# Substitution by Substitution: An Antibody Fv on a Sigma-70 Family Factor

The target is an RNA polymerase sigma factor of the Sigma-70 family from Mangrovibacterium, and the binder is an antibody Fv.

Target sequence: MLKEGNHDYFLWKRIKAGNGQAFQELYDRYADILFSFGMVYSRDRELVKDCIHDLIFDLYKYRKNLAENDNIRNYLFKSLKRKVLASAKKNLRLVYSENLTQETGNELRETDADENEDQQDQLSRINRLIGQLPEKQREILNLKFQLEMPYHEISGIMDISVESVRTSVYRSIKTIREQLEGKDMILFFVLMKEYSQLN

Starting design, VH and VL: VH: EVQLVQSGRGLVRPGGSLRLSCAASGFEDDDDLLSWVRQGPGMGLEWVSTILDIFFSTYYVDSVKGRFTISRDNSKDTLFLHMTSLRAEDTAVYYCAKPPLGTTRRSDRDSWGQGTLVTVSS VL: DIVMTQSPSTLSASVGDRVTITCRASQSISNYLAWYQQKPGKAPKLLMYKGSNRYTGVPSRFSGSGSGTEFTLTISSLQTDDFATYYCQKIISDPATFGPGTKVEIK

Co-folded model of the target and the binder:
């Protein structure tokens, strides 16, 4: 049972009633994690911010049609995912006239060059390996490691069983291990955490 | 909040076996790095073993390879160290711990068990 | 295997002194080094991670520097609560070796 399990339930009821303070509380509680979540699906920070704003606005506008919900967090994540993917799809028609490189995830870091050269090579290799995974496996891996989500939450977001989430993570890790020659899995784990820090 | 609670004391003869346990609360998944670290009487800290369960990896200091096995209970958040062929030099306080791997978006905390004294003597 | 050393092994200092402890690795470990404080009869406590990052709740008088093979923990103004033994640890690659420790004694 959640420590504040009834809080989200009553917050949801106040949202349905149109309580302005409840919308501010929802925003204050969820805005940061929603932004981090949206960034899994789009690198466009402004697009993600706009989608969060649209989500909050749609909650207010269509509040009379909201069903009873004891898992607000899951609803917000699923709704944001839909909005970000839909918005990103519209933008793809305009952006694909510009050729994007596979190094779009290779971000600059403000550190000493000699200290970072080995880390940048390893991060680039890890980014490449993750990028080669099937899209569903890549999504699950990012939710698991970038957002540090428990399997049951990922299960709820993606509408698949917890066992399917575990199997997907297992397959992703196995694939990556095979291409890393089985060395330094602790280093790989740490670099995956640093990858999430760069986003 | 993650908490690590260890079992009581262990007294064992040379050549004997003992299993240490460390109950972790606040874990929901099996992806955390967990380690055993020991400290002999009047000695410094010595890393013993690490498990990275989600990556199917276990690691041991050379002096315990083939004698110690680290594992986790899938149904409970419990870390184990199964020790066999115990020697006098294995006498130490054994700690379970989460290694400090770096900053995360979640509140990540250094966490150490309270320690379990293992005494190997005849 | 990478060998970790610390210097000095024992240090005597007065309250208010600046204290510096050095940790050396036999091969480069980039910045994957942690610092711990341990008081007698207690589990160690994390002070620094990845060389220079101060762990939450650690007083600002503690700072870490270095990368590669040489790392330094500095206590800018020693307090009575800082009497303890300090350990560095390589936190990446097997093995996750600790340094031998530096005991800081208050004069």
């Amino acid at each position: 049972m959640l420590k504040e399990g009834n809080h989200d339930y009553f917050l949801w009821k106040r949202i349905k009633a149109g309580n302005g303070q409840a919308f501010q509380e929802l925003y204050d509680r969820y805005a940061d994690i929603l932004f981090s979540f949206g960034m899994v699906y789009s690198r466009d920070r402004e697009l993600v911010k706009d989608c969060i704003h649209d989500l909050i606005f749609d909650l207010y506008k269509y509040r009379k049609n909201l069903a009873e919900n004891d898992n607000i967090r899951n609803y917000l994540f699923k709704s944001l995912k839909r909005k970000v993917l839909a918005s990103a799809k519209k933008n793809l028609r305009l952006v694909y006239s510009e050729n994007l490189t596979q190094e779009t995830g290779n971000e600059l870091r403000e550190t000493d060059a000699d200290e970072n050269e080995d880390q940048q090579d390893q991060l680039s290799r890890i980014n490449r390996l993750i990028g080669q995974l099937p899209e569903k496996q890549r999504e699950i891996l990012n939710l698991k490691f970038q957002l540090e989500m428990p399997y049951h939450e990922i299960s709820g977001i993606m509408d698949i069983s917890v066992e399917s989430v575990r199997t997907s993570v297992y397959r992703s890790i196995k694939t990556i291990r095979e291409q890393l020659e089985g060395k330094d899995m602790i280093l790989f784990f740490v670099l995956m955490k640093e990858y999430s820090q760069l986003n | 909040e993650v908490q690590l609670v260890q079992s009581g004391r262990g007294l064992v003869r040379p050549g004997g076996s003992l299993r240490l346990s460390c109950a972790a609360s606040g874990f929901e998944d099996d992806d955390d790095l967990l380690s055993w670290v020991r400290q002999g009487p009047g000695m410094g800290l010595e890393w013993v073993s690490t498990i990275l369960d989600i990556f199917f990896s276990t690691y041991y200091v050379d002096s315990v390879k083939g004698r110690f096995t680290i594992s986790r209970d899938n149904s409970k958040d419990t870390l184990f160290l199964h020790m066999t062929s115990l020697r006098a030099e294995d006498t130490a306080v054994y700690y379970c711990a989460k290694p400090p791997l770096g900053t995360t978006r979640r509140s990540d905390r250094d966490s150490w068990g309270q320690g379990t004294l293992v005494t190997v003597s005849s | 295997d990478i060998v970790m050393t610390q210097s000095p092994s024992t240090l005597s200092a007065s309250v208010g002194d600046r204290v510096t402890i050095t940790c050396r690795a036999s091969q480069s470990i980039s910045n994957y080094l942690a610092w711990y404080q341990q008081k007698p009869g207690k589990a160690p406590k994390l002070l620094m991670y990845k060389g220079s990052n101060r762990y939450t709740g650690v007083p600002s008088r503690f700072s870490g520097s270095g990368s590669g093979t040489e790392f330094t923990l500095t206590i800018s103004s020693l307090q009575t609560d800082d009497f303890a033994t300090y350990y560095c640890q390589k936190i990446i690659s097997d093995p996750a070796t600790f340094g031998p420790g530096t005991k800081v004694e208050i004069k």

Residues are numbered sequentially along each chain. Every structure and every outcome below is computed; nothing has been measured in a laboratory.

## The site

The target offers an oily surface built from F145, V169, I173, M185, I186, L187, F188, F189 and V190. Charged residues lie among and around these: K144, R177 and K193 are positive, while E148, D184 and E194 are negative.

In the starting design, VH supplies most of the contacts. L33, L52, I54, F55 and L101 meet the oily residues, and D29 pairs with K144. VL adds Y32, K50, I92 and S93, with K50 pairing with E194. This design is the first parent; a mutant replaces it only if predicted to be better.

## CDR-H2 residues 54 and 55

The first mutant is VH F55K/R105Y. In the parent, F55 packs against F145, I173, M185, F188, F189 and M192, and its backbone hydrogen-bonds to R177; R105 only grazes Q146 and E148. The mutant brings a large predicted loss, and the parent stays. Neither new side chain can be placed reliably. Lysine probably suffers from putting a charge among oily residues.

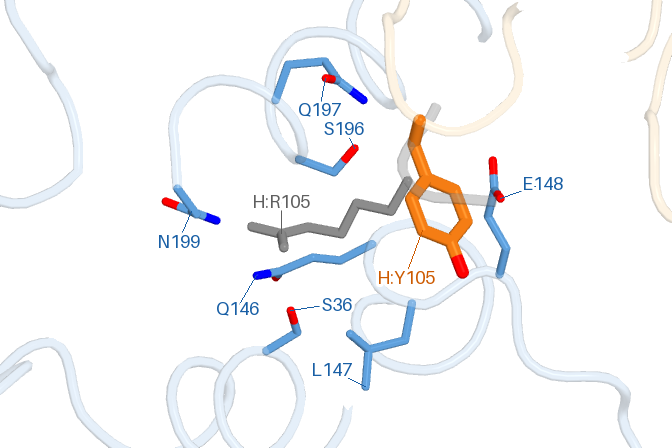
VH R105Y laid onto the earlier design's pose, with the old side chain gray, the new one orange and target residues including Q146, E148 and Q197 blue. Throughout, dashed lines are the polar contacts of just the one model drawn; only those that persist from model to model count as bonds in the text.

Next comes VH F55R/Y59W, which alters the same phenylalanine along with Y59, a tyrosine that packs on I186. Predicted affinity falls, so the parent is kept. The model gives no dependable position for either replacement. Arginine, like lysine, likely brings an ill-suited charge, though the tryptophan may share the blame.

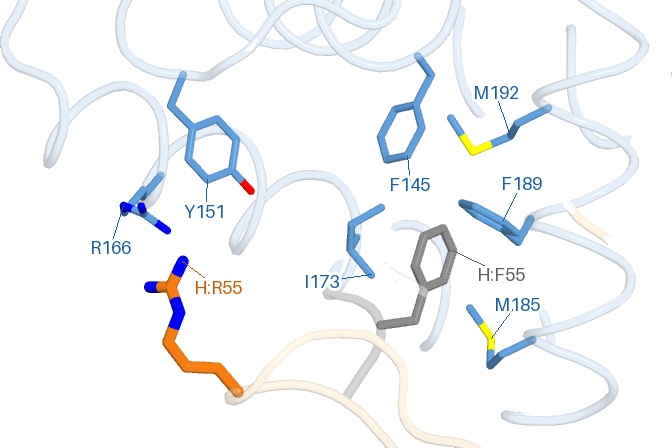
VH F55R laid onto the earlier design's pose, near F145, I173, M185 and F189.

The third mutant pairs VH F55Y with VL S93L. F55 has the contacts already described, and S93 hydrogen-bonds to D184. The pair underperforms the parent in silico and is dropped. Its new contacts cannot be read with confidence. Tyrosine keeps the aromatic ring but adds a polar hydroxyl, perhaps unwelcome here; leucine, for its part, cannot replace serine's side-chain hydrogen bond.

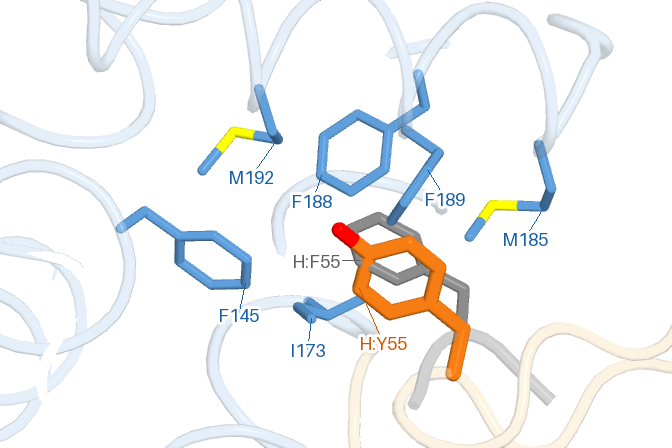
VH F55Y beside F145, I173, M185, F188, F189 and M192.

VH F55D/T104D places an aspartate at 55 and another at 104, where the parent's threonine lightly touches Q197. The result is a large predicted loss, leaving the parent in place. Again the new side chains have no trustworthy placement. A small, negatively charged residue is likely a poor substitute for phenylalanine's oily surface.

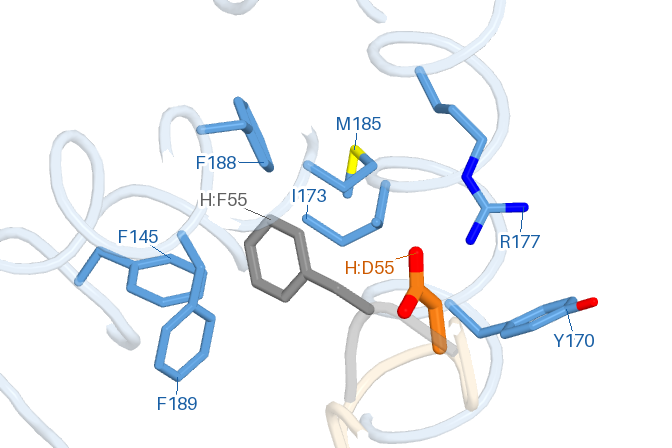
VH F55D with F145, Y170, I173, R177 and F189 of the target.

In VH I54Y/T104L, the substitution moves to I54, which packs on F145 and V169, and again includes T104. Predicted affinity falls sharply; the parent remains. No reliable contacts emerge. Tyrosine's polar hydroxyl may fit badly against these oily neighbors, but the mutant does not isolate it.

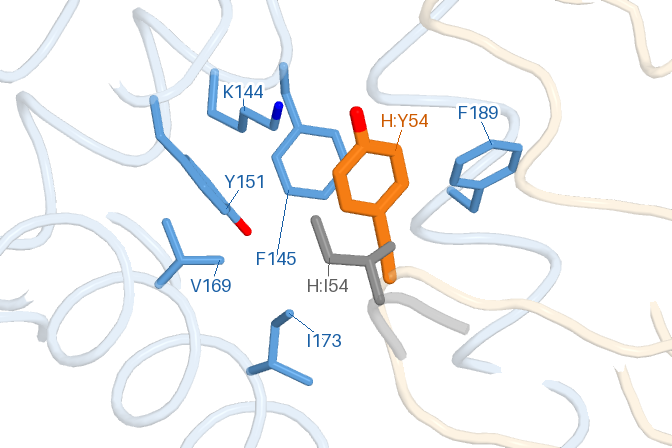
VH I54Y near K144, F145, V169 and I173.

## Across CDR-H2, CDR-H3 and CDR-L3

One mutant combines VH F56E/S57A/L101V with VL I92T. In the parent, F56 packs on Y170, S57 brushes R177 and M185, L101 packs on F189 and V190, and I92 packs on L187. The combination is predicted to be neutral, so the parent is not replaced. E56 forms a salt bridge with R177, and V101 keeps its neighbors while reaching K193. Against that, A57 has no steady contact, T92 only grazes I186, and VL Y32 loses L187. The new charge pairing may offset the lost oily contact.

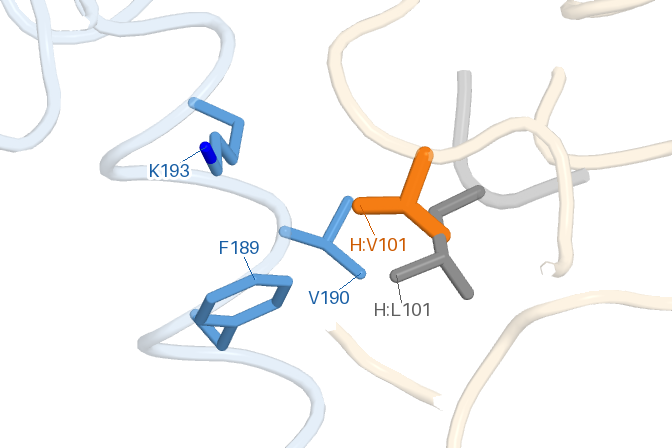
VH L101V beside F189, V190 and K193.

## CDR-H1 and its neighbors

VH D31E/L33F changes two CDR-H1 residues. D31 lightly touches K144, F145 and F189, while L33 packs on I186 and F189. The mutant is predicted to be deleterious, and the parent carries on. Neither side chain has a clear modelled position. Since glutamate preserves the charge, phenylalanine's extra bulk is one possible cause.

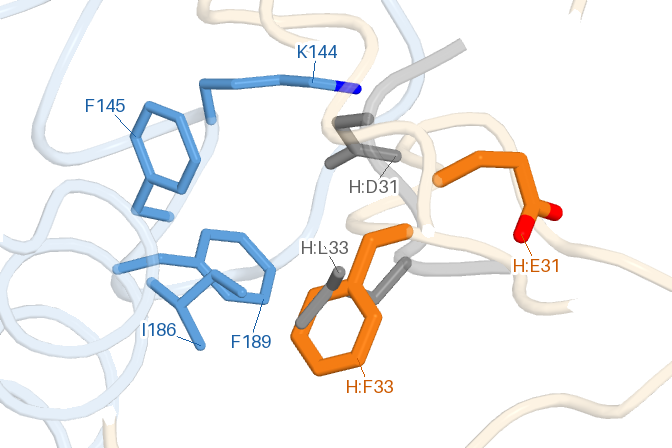
VH D31E and L33F laid onto the earlier design's pose, near K144, F145, I186 and F189.

VH I54V/R106K returns to I54, on F145 and V169, and also changes R106, which brushes E148. Computed affinity drops, and the parent holds. The new contacts are unresolved. Valine is smaller than isoleucine and may cover less oily surface; lysine at least retains the positive charge.

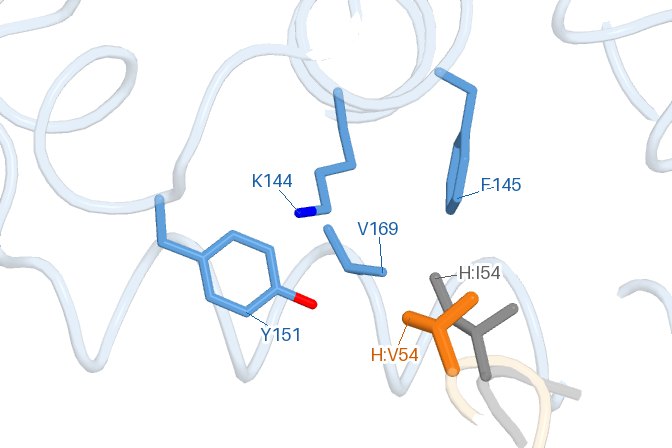
VH I54V with K144, F145, Y151 and V169.

VH E28Q/L101F replaces E28, which grazes P150 and H152, and L101, which packs on F189 and V190. There is no meaningful predicted change, so neither substitution is adopted. Q28 makes no steady contact, whereas F101 keeps both partners and adds K193. Another oily side chain seems able to serve at 101.

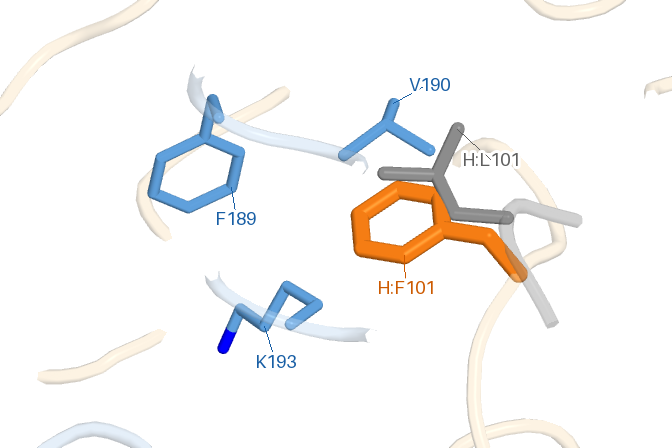
VH L101F beside F189, V190 and K193.

The next mutant joins VH I54F to VL S30K. I54 packs on F145 and V169; S30 barely meets Q119. Predicted affinity is essentially level with the parent's, which is retained. F54 holds both old partners and adds I173, and K30 reaches L123. Elsewhere, VH T50 gains I186, the backbone of F56 bonds to R177, and S57 packs on M185, but VL Y32 loses L187 and S93 loses its bond to D184. These gains and losses may roughly cancel.

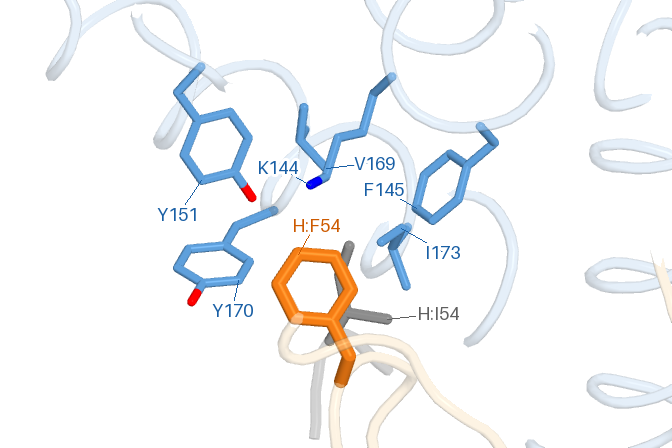
VH I54F near F145, V169, Y170 and I173.

VH Y59F/R105N removes the hydroxyl from Y59, which packs on I186, and the charge from R105, which grazes Q146 and E148. The mutant is a predicted step down, and the parent stands. With no dependable placement for F59 or N105, the contacts do not explain which change matters.

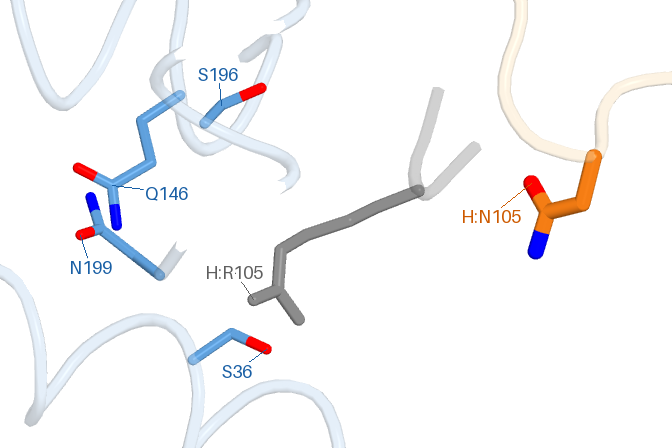
VH R105N laid onto the earlier design's pose, with S36, Q146, S196 and N199.

VH T104P is then tested with VL I92V. T104 barely reaches Q197, and I92 packs on L187. The pair is predicted to be neutral, and the parent is unchanged. P104 has no steady contact; V92 keeps L187 and adds V190. Valine is still oily, which probably suits these neighbors.

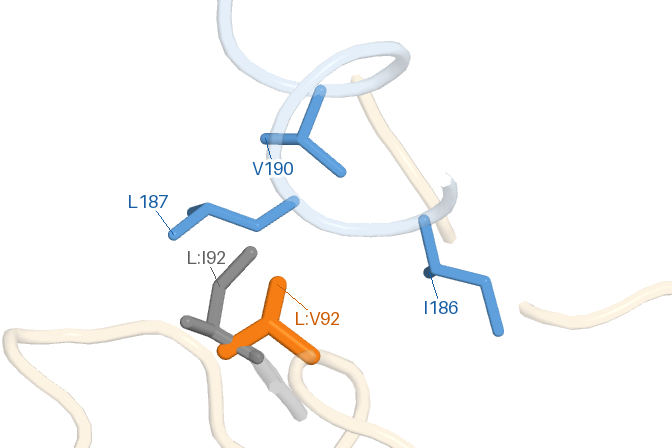
VL I92V beside I186, L187 and V190.

VH L33R/F55V/F56P/T103F makes four substitutions together. L33 packs on I186 and F189, F55 sits among its oily partners, F56 packs on Y170, and T103 lightly touches Q197. Predicted affinity falls far below the parent's, which is kept. No new contact is modelled confidently. Arginine's charge facing I186 and F189 is one plausible problem, but four changes cannot be untangled.

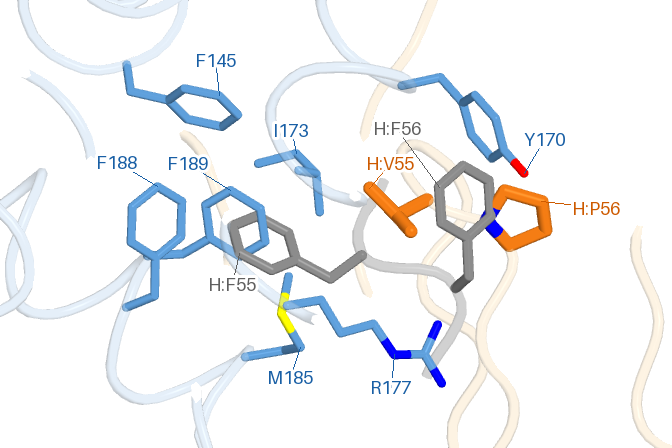
VH F55V and F56P near F145, Y170, I173, R177 and F189.

VH L52I/F55L/T104R/R105F also makes four. L52 packs on I186 and F189, F55 has its familiar contacts, and T104 and R105 only graze the target. This mutant far outperforms the parent in silico, so all four substitutions are carried forward. I52 keeps both partners. L55 still packs on M185, F188 and F189, and its backbone still bonds to R177. The clearest additions are in CDR-H3: R104 forms a salt bridge with D32, and F105 packs on D32, I33, S36 and L147. Opposite charges and matching oily surfaces likely help, although no single substitution can claim the gain.

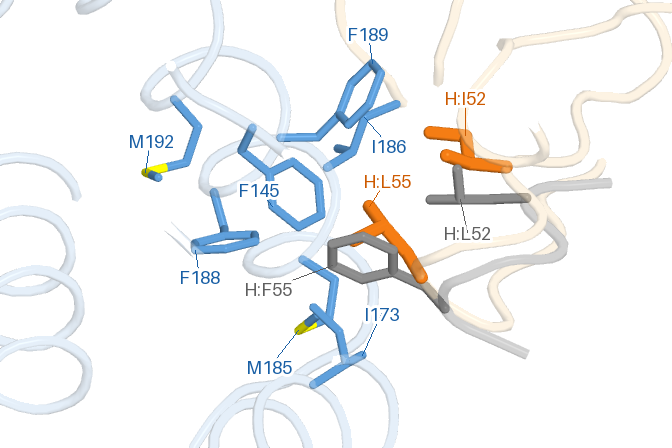
VH F55L and L52I with F145, I173, M185, I186, F188 and F189.

## The CDR-H3 tip and CDR-L3

In the new parent, T103 and R106 both pack on E148, and R106 also lies near the like-charged K193. VH T103G/R106G strips both side chains. Predicted affinity declines, so neither glycine is kept. G103 makes only faint contacts and G106 none that last; F105 also loses D32 and its backbone bond to E148. Glycine has no side chain to hold these contacts, a likely reason for the loss.

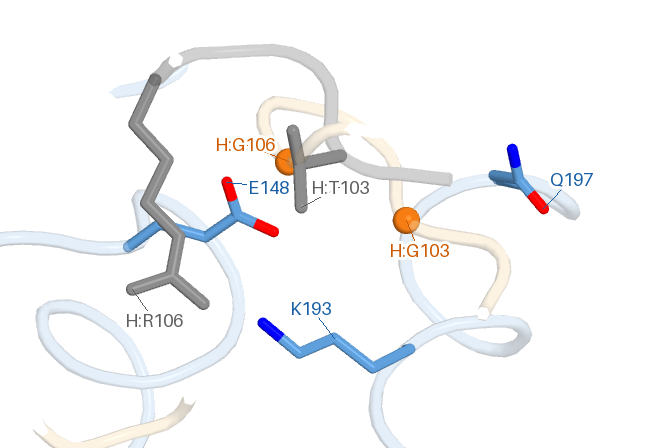
VH T103G and R106G near E148, K193 and Q197.

VL D94N/A96L changes two residues that make no steady contact in the parent. The pair is predicted to be beneficial, and both substitutions join the parent. N94 forms a backbone hydrogen bond to D184, and L96 packs on I186. VH D29 also gains P150 and Y151, while D31 loses a salt bridge with K193. Leucine's larger oily side chain plausibly helps, but the two changes are not separated.

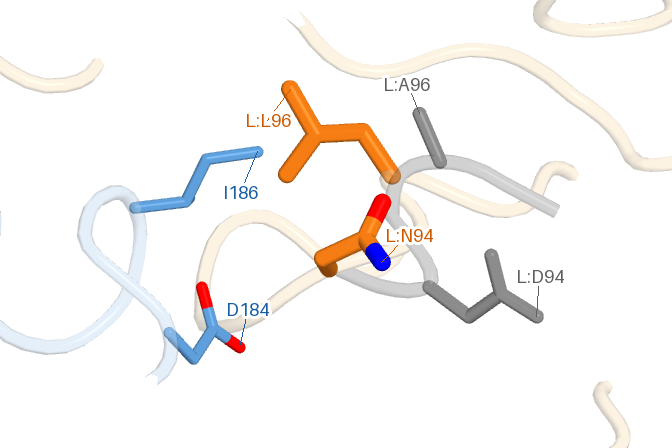
VL D94N and A96L beside D184 and I186.

VH D31A/L101V removes D31's salt bridge with K144 and trims L101, which packs on F189 and V190. The mutant scarcely differs from the parent in predicted affinity and is not adopted. A31 and V101 make only light contacts, and D29 loses P150 and Y151, though VL K50 now packs on E194. The contacts do not explain why so little changes.

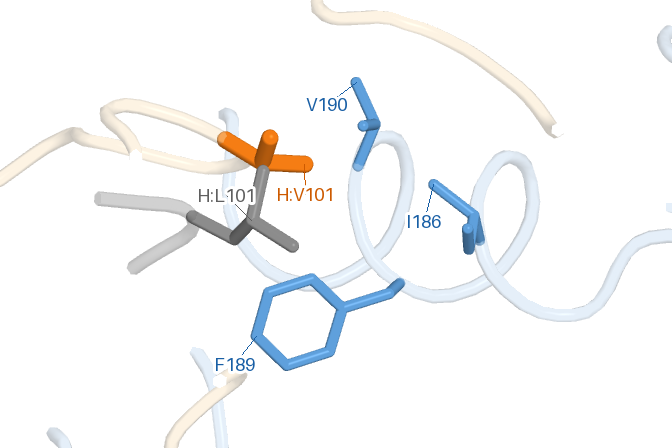
VH L101V with I186, F189 and V190.

## The final design

The best design carries VH L52I/F55L/T104R/R105F and VL D94N/A96L. Its predicted affinity is far above the starting design's, with moderate confidence in the modelled interface.

Final design, VH and VL: VH: EVQLVQSGRGLVRPGGSLRLSCAASGFEDDDDLLSWVRQGPGMGLEWVSTIIDILFSTYYVDSVKGRFTISRDNSKDTLFLHMTSLRAEDTAVYYCAKPPLGTRFRSDRDSWGQGTLVTVSS VL: DIVMTQSPSTLSASVGDRVTITCRASQSISNYLAWYQQKPGKAPKLLMYKGSNRYTGVPSRFSGSGSGTEFTLTISSLQTDDFATYYCQKIISNPLTFGPGTKVEIK

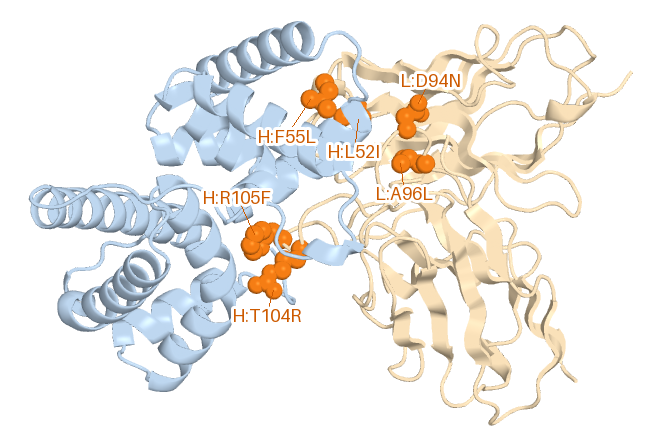
The whole final complex, with the target pale blue, the binder pale orange and the side chains that differ from the start shown as orange spheres.

## What this target wants from a binder

The predictions favor an oily center in VH. Position 55 is the most tested: leucine appears in the best design, while mutants with lysine, arginine, aspartate, tyrosine or valine all fall short, always alongside other changes. Charge there looks best avoided. Position 54 favors isoleucine or phenylalanine over valine or tyrosine, and 52 accepts isoleucine. Leucine remains the safest choice at 33, and tyrosine at 59. Position 101 is more forgiving, as is VL 92.

In CDR-H3, phenylalanine at 105 suits I33 and L147, while tyrosine and asparagine appear only in losing mutants. Arginine at 104 arrived with the large gain, but its contacts are absent from the final model, so its role is uncertain. Removing both side chains at 103 and 106 is best avoided.

In VL, leucine at 96 meets I186, and asparagine at 94 accompanies a backbone bond to D184. Charges seem most useful where an opposite partner waits, as with VH D29 and K144 or VL K50 and E194, though neither binder residue was varied. Even a matched pair is not always essential: losing D31's link to K144 left the prediction about level.